The target is a DUF6197 family protein from Rhodococcus, whose residues are written without a prefix: MSEVSNVLNRAADLLEQDGWGQGKLRNSATGCRCALGAINDATNDCMKGPAAPRAYEVWSAAEDALSAEIGFDNIPHWNDALGRTATEVIAALRNAAKDAE

The starting antibody Fv has heavy (H:) and light (L:) chains, each numbered sequentially: VH: EVQLVESGGALVQPGRSLRLSCAASGFIFSFNRMHWVRQAPGKGLEWVSGISKNPGRTGYADSVKGRFTISRDNAKNSLYLQVNSLRAEDTALYYCVKDPGIMLIPDNDFYDPPYWGQGTLVTVSS VL: DIVMTQFPLSLPVTPGEPASISCRSSQSWFEIADYIDLDWYLQKPGQSPQLLIYLASERFSGVPDRFSGSGSGTDFTLKISRVEAEDVGVYYCMQSDSPLTFGQGTRLEIK

Here is the predicted structure of the unmutated complex.
């Protein structure tokens, strides 16, 4: 399983475990994250912190993989669309992860 | 230091073609969406075209669709605009622009601002 | 497509007085509470555009504190608390959703 696939699956896990949200990258009061905040935190979980040059490459590739899956470049705007659901967002992350294998 | 250096602008007759180039340095080019923005003399800023980090996702203003083609070569840190069937209204200074973004560091997200080149001038005149 | 509308388009100001420039988007699909992708630029005569305000309200490094941005949804405002001679130029708002969308520009001049 590629590093990118691991990050995307971990991002989906974070949304399942801690909750999905809109309007913020992270909500510290609730623990919820939007899709992009989940990818960022997942990259740190998988790559042992943000300082490594490789972590930026994997983060960028994970973002690209989700953008390709949803057909839309602005992930926060897609995440916050009226009627978006946690199920849709988690499924998109899982699908992007499978395609990045 | 971020640098974007455009080239390829010229004085040409209507109907001719040019290839504009932008050499990028000082940032990781492959991580960034890129754009061409133009400004006709004495006029405002007009988005022309954009390209995603991964191949295949491009966008064009209606005024240039079908005539202009954006491309990138991540190995050469270069952005291109093929400008065909040029018209007088395409006369403008063409800027290479790095898309703004949010740099995601877990404890301290921050804005990665856009950067603009100096522009390359395309003049379309009989 | 999103259309960004600025007003006024021409803004003559006496030095030392405040200035206010408005930017209205034709729609806002949504906003992220910490991150609104609306920027303000100043293009001084003969120069490339330079960033003043990002995320609607955040001052870019080196920009004087007399510049401030505010707004949400579809309505955004750039304020200059006391206009100085160096503030002359054309101000643009830009929405950085794809595509990049610019307002028409507001020409600020000293009268």

All structures and binding outcomes here are computed predictions, not measurements.

## Trial 1

H:N54Q, H:R57E and L:F30I are applied to the starting design, the first template, which has no reliable pose to show contacts. The variant ranks lower. It also lacks a defined pose, so the decline is unexplained.

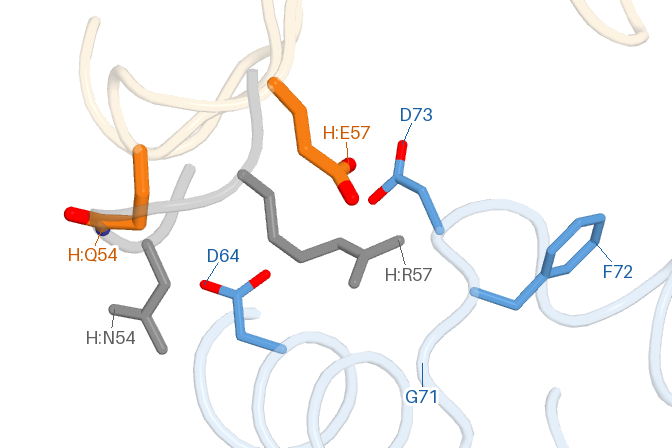
H:R57E and H:N54Q, old side chains gray and new orange, with target D64, G71, F72 and D73 in blue. In every panel, a dashed line is a polar contact in that particular model; the discussion ignores those that don't recur across predictions.

## Trial 2

H:F31N, L:F30Y and L:Y35N make aromatic positions in CDR-H1 and CDR-L1 more polar. The predicted effect is negative, and no dependable pose emerges to suggest why.

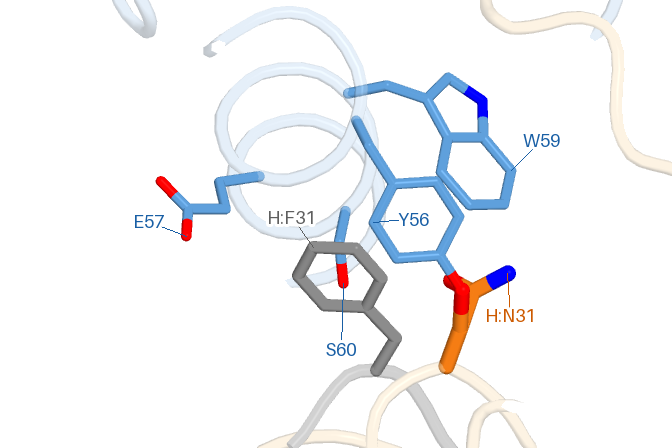
H:F31N with target Y56, E57, W59 and S60.

## Trial 3

H:S52E, H:P106H and L:W29F alter CDR-H2, CDR-H3 and CDR-L1. Together they are predicted to diminish binding. The binder's placement, and hence the cause, remains uncertain.

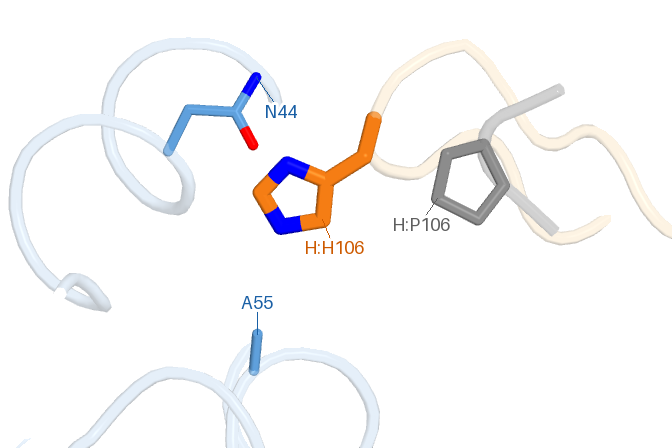
H:P106H near target N44 and A55, with the old binder overlaid on the new pose.

## Trial 4

H:S30R, H:P106F and L:A33S alter CDR-H1, CDR-H3 and CDR-L1. The variant ranks far higher and becomes the template.

A defined pose appears: H:R30 forms a salt bridge with helical E57, L:S33 hydrogen-bonds to D80, and H:F106 grazes N44, G49 and Y56. A cation and a hydroxyl plausibly suit the two target carboxylates, and removing proline may let CDR-H3 reshape, but no replacement can be credited alone.

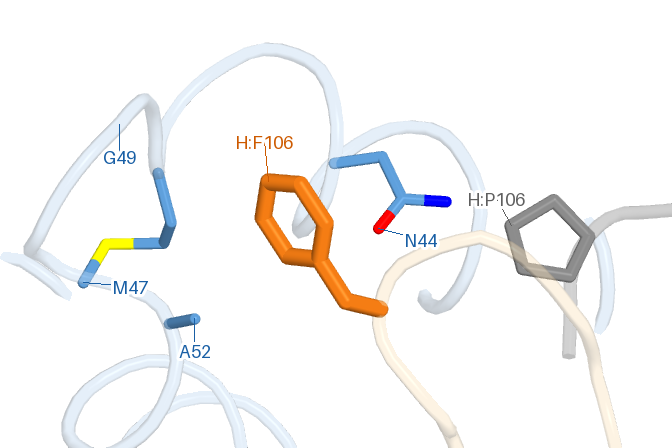
H:P106F near target N44, M47, G49 and A52, with the old binder overlaid on the new pose.

## Trial 5

H:F31D and L:F30M remove rings, one resting on Y56, E57 and S60, the other on Q22, G23 and D80. L:D97S replaces a CDR-L3 residue hydrogen-bonded to N74 and H77. The rank is essentially unchanged, and the template stays.

H:D31 hydrogen-bonds to Y56 and S60, L:M30 disengages, and L:S97 only brushes its partners. H:R33 loses its salt bridge with D73. Added heavy-chain packing on Y56 and N44 may offset these losses.

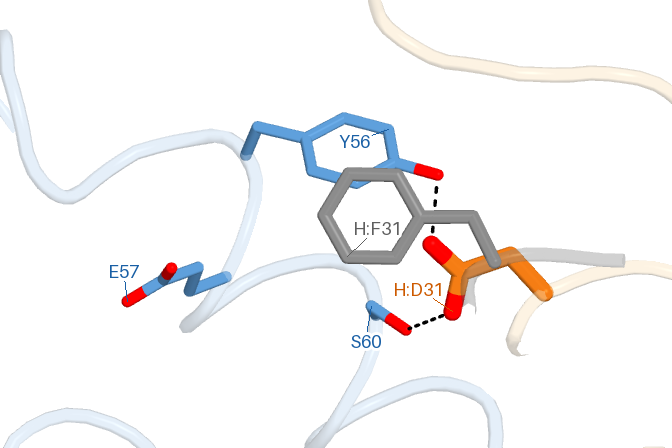
H:F31D with target Y56, E57 and S60.

## Trial 6

H:F31L, H:F106S and L:D97S change the ring on Y56, the ring near N44 and the aspartate bonded to N74 and H77. The variant ranks far lower and has no reliable pose. Because L:D97S was tolerated in trial 5, the heavy-chain replacements are the likelier cause.

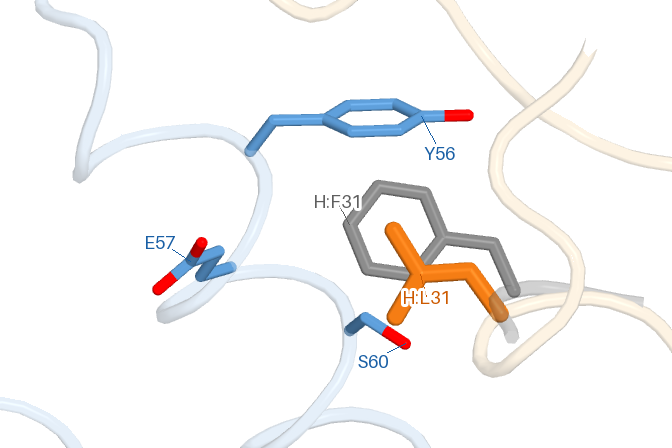
H:F31L with target Y56, E57 and S60.

## Trial 7

The replacements are H:N54G, H:R57L and H:D109N. In CDR-H2, H:N54 grazes D64 and H:R57 pairs with D73. In CDR-H3, H:D109 pairs with R26, hydrogen-bonds to N40 and rests on L25. The predicted effect is strongly negative.

The pose shifts. H:G54 still grazes D64, H:L57 lies against S67 and G71–D73, and H:N109 detaches. CDR-H3 gains packing on A55 but loses it on L25, L36 and T43. Nonpolar contact probably cannot make up for the lost charge pairing.

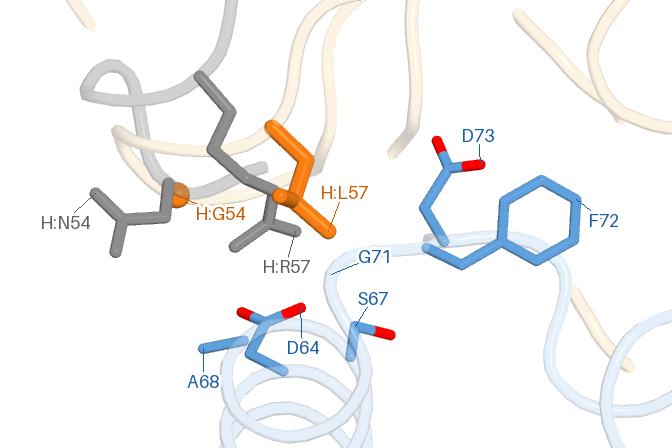
H:R57L and H:N54G with target D64, S67, A68 and G71–D73.

## Trial 8

H:K53G removes a lysine that hydrogen-bonds to S60 and forms salt bridges with E63 and D64. L:W29Y and L:D97E change residues touching H77. This combination is predicted to diminish binding sharply. No defined pose survives, possibly because the acidic helix loses its positive partner, although the light-chain replacements may contribute.

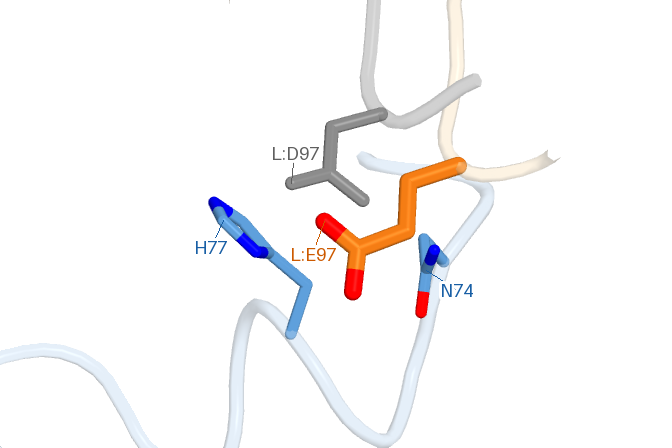
L:D97E with target N74 and H77.

## Trial 9

H:L104N replaces a CDR-H3 leucine packed against N40, T43 and W59. L:F30Y changes the ring on Q22, G23 and D80, and L:D97Y the partner of N74 and H77. The variant ranks lower.

H:N104 hydrogen-bonds to Y56 while H:I105 takes over the leucine's packing. Both tyrosines lie on H77, with L:Y97 also reaching F72. This apparently does not repay the lost L:D97 hydrogen bonds and H:R33–D73 salt bridge.

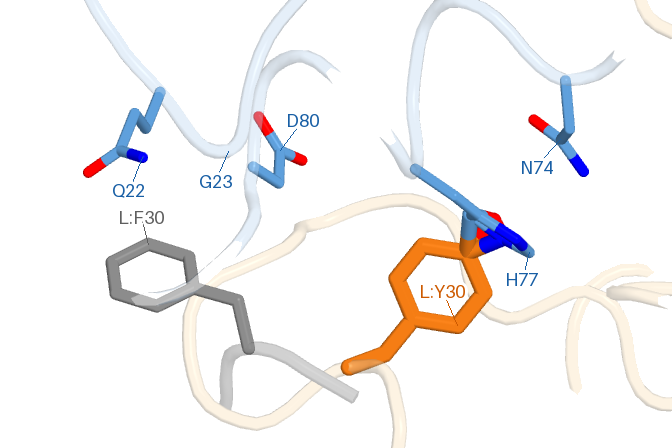
L:F30Y with target Q22, G23, N74, H77 and D80.

## Trial 10

H:R57Y and L:D34S neutralize the salt-bridge partners of D73 and K24, while H:L104M changes the side chain against N40, T43 and W59. The predicted effect is large and negative. The binder has no dependable placement, so lost charge complementarity is only a possible explanation.

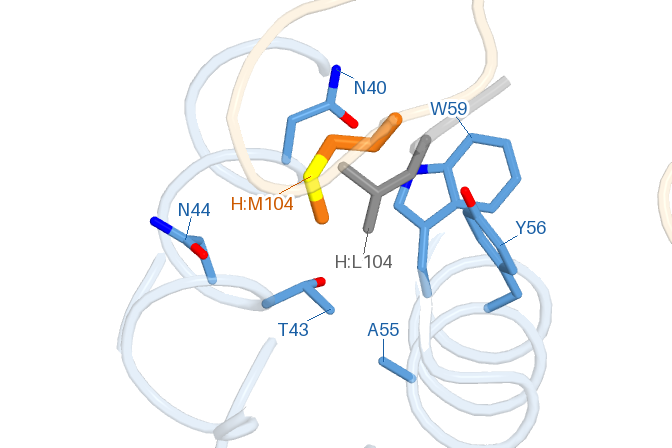
H:L104M with target N40, T43, Y56 and W59.

## Trial 11

H:I105L changes a residue resting on Y56, L:S33D one bonded to D80, and L:D97G one bonded to N74 and H77. The result ranks lower than the template.

In a shifted pose, H:L105 keeps Y56, L:D33 has no stable contact, and L:G97 only skims N74. The H:R33–D73 salt bridge and some CDR-H3 packing disappear. Repulsion between L:D33 and D80 may contribute.

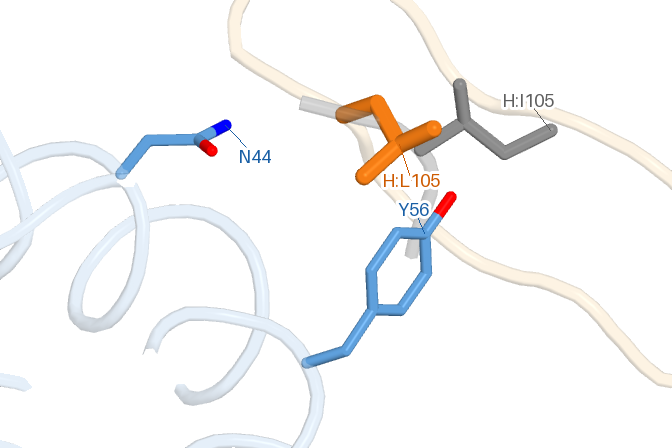
H:I105L with target N44 and Y56.

## Trial 12

H:K53M removes the charge facing E63 and D64, L:D34N removes the one facing K24, and H:L104A shortens the side chain against N40, T43 and W59. The variant ranks far lower, with no reliable pose. Methionine and asparagine roughly preserve size, which suggests that charge matters, though lost leucine packing could also be responsible.

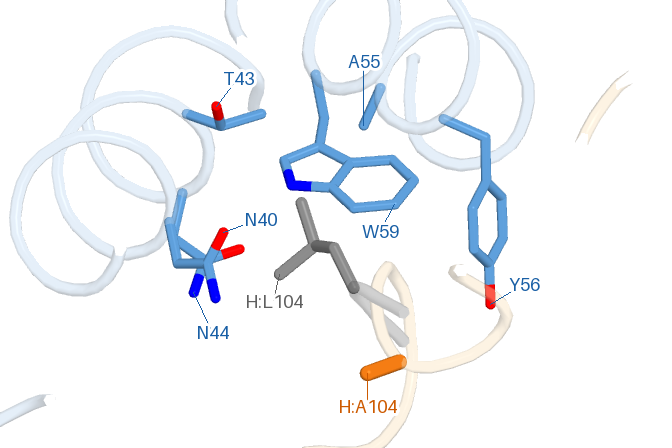
H:L104A near target N40, T43, Y56 and W59, with the variant overlaid on the earlier pose.

## Trial 13

The replacements are L:I32R, L:D37S and L:S98N. In CDR-L1, L:I32 grazes G23 and L:D37 hydrogen-bonds to N74; in CDR-L3, L:S98 has no lasting contact. The set is predicted to boost binding and is carried into the template.

L:R32 and L:S37 keep their predecessors' contacts, and L:N98 settles against F72. The H:K53–D64 salt bridge and H:I102 packing on L25 are lost. The F72 contact, or a more positive light chain facing an acidic target, may explain the gain.

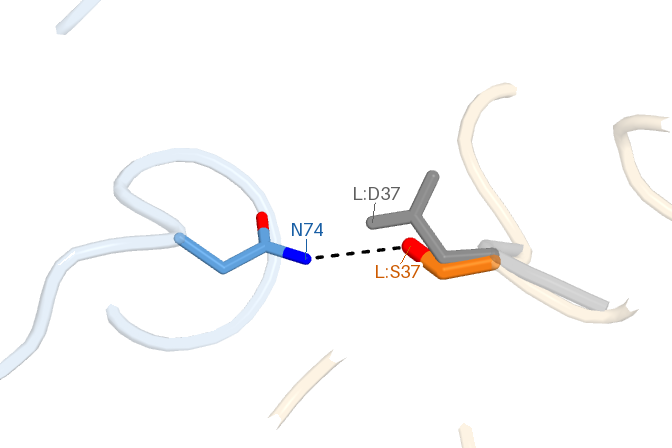
L:D37S with target N74.

## Trial 14

H:I105L, L:D34E and L:S96Y come together. H:I105 rests on Y56, L:D34 pairs with K24 and shares a backbone hydrogen bond with G23, and L:S96 has no stable partner. The predicted effect is negative.

L:E34 keeps the aspartate's interactions and adds packing on K24, while L:Y96 merely brushes N74. H:K53 regains its D64 salt bridge, but H:L105 disengages and H:I102 leaves L36. Poorer CDR-H3 packing may be part of the cost.

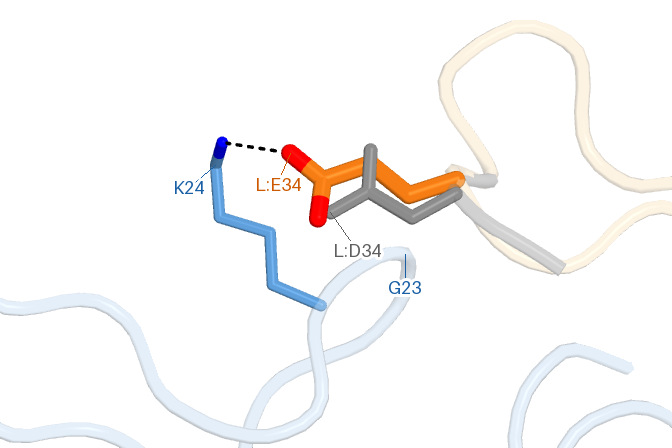
L:D34E with target G23 and K24.

## Trial 15

L:D34E and L:S96Y recur with H:M103V, which shortens a CDR-H3 side chain lying on W59. This variant ranks lower.

H:V103 scarcely reaches Y56 and W59. L:E34 and L:Y96 behave as before, and L:Y35 gains hydrogen bonds to G23 and D80. Valine may be too short, but the light-chain pair shared with trial 14 could equally account for both declines.

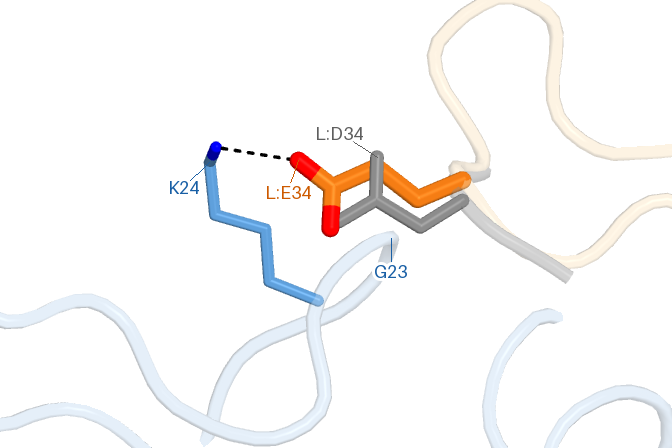
L:D34E beside target G23 and K24.

## Trial 16

H:N54S changes a residue grazing D64, L:Y35L a ring resting on L25, and L:S96N a residue without a regular partner. The variant ranks higher and becomes the template.

H:S54 and L:N96 make backbone hydrogen bonds to D64 and N74 respectively, and L:L35 keeps L25. L:W29 and L:F30 gain contacts with D80, and L:D97 with F72. These gains seem to outweigh H:L104 leaving N40 and the loss of the L:S37 and L:D97 bonds to N74.

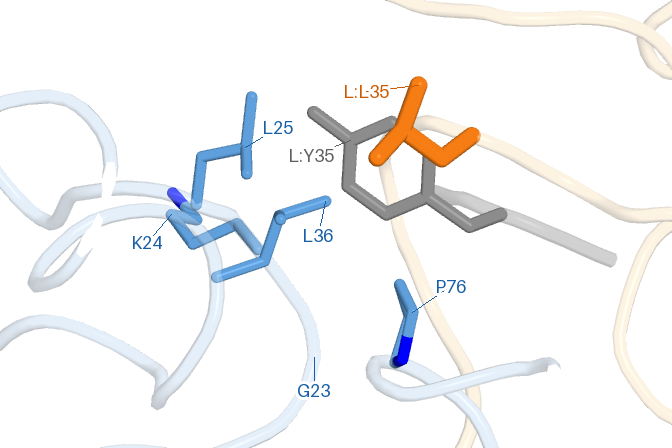
L:Y35L with target G23, K24, L25, L36 and P76.

## The resulting design

The best design combines trials 4, 13 and 16, ranks far higher than the start, and has a moderately confident predicted interface: VH: EVQLVESGGALVQPGRSLRLSCAASGFIFRFNRMHWVRQAPGKGLEWVSGISKSPGRTGYADSVKGRFTISRDNAKNSLYLQVNSLRAEDTALYYCVKDPGIMLIFDNDFYDPPYWGQGTLVTVSS VL: DIVMTQFPLSLPVTPGEPASISCRSSQSWFERSDLISLDWYLQKPGQSPQLLIYLASERFSGVPDRFSGSGSGTDFTLKISRVEAEDVGVYYCMQNDNPLTFGQGTRLEIK

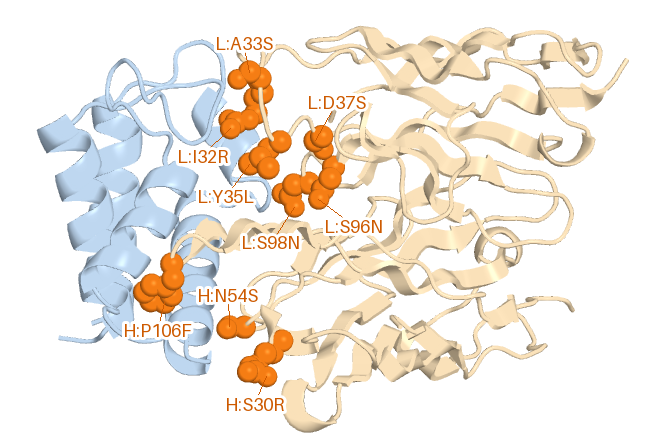
The final complex, target pale blue and binder pale orange, with side chains that differ from the start as orange spheres.

## What the predictions favor

Because replacements were always grouped, preferences at single positions are inferences. The predictions favor positive side chains facing the target's acids: H:R30 at E57, H:K53 at E63, H:R57 at D73 and L:R32 at D80. They also favor sizeable hydrophobic residues on the helical surface around T43, N44, Y56 and W59, supplied by H:F31, H:M103, H:I105 and H:F106, although aspartate at H:31 is tolerated in one combination.

In the light chain, the favored pattern places aromatic L:W29 and L:F30 near D80, with small polar L:S33, acidic L:D34 and hydrophobic L:L35 along the G23–L25 loop. Short polar residues at L:96–98 meet F72–N74 and H77.

The predictions disfavor combinations that neutralize H:K53, H:R57, H:D109 or L:D34, put an acid at L:33 or tyrosine at L:96 or L:97, or trim the CDR-H3 hydrophobes. Every variant replacing H:L104 also ranks lower, even though that leucine is not among the final contacts.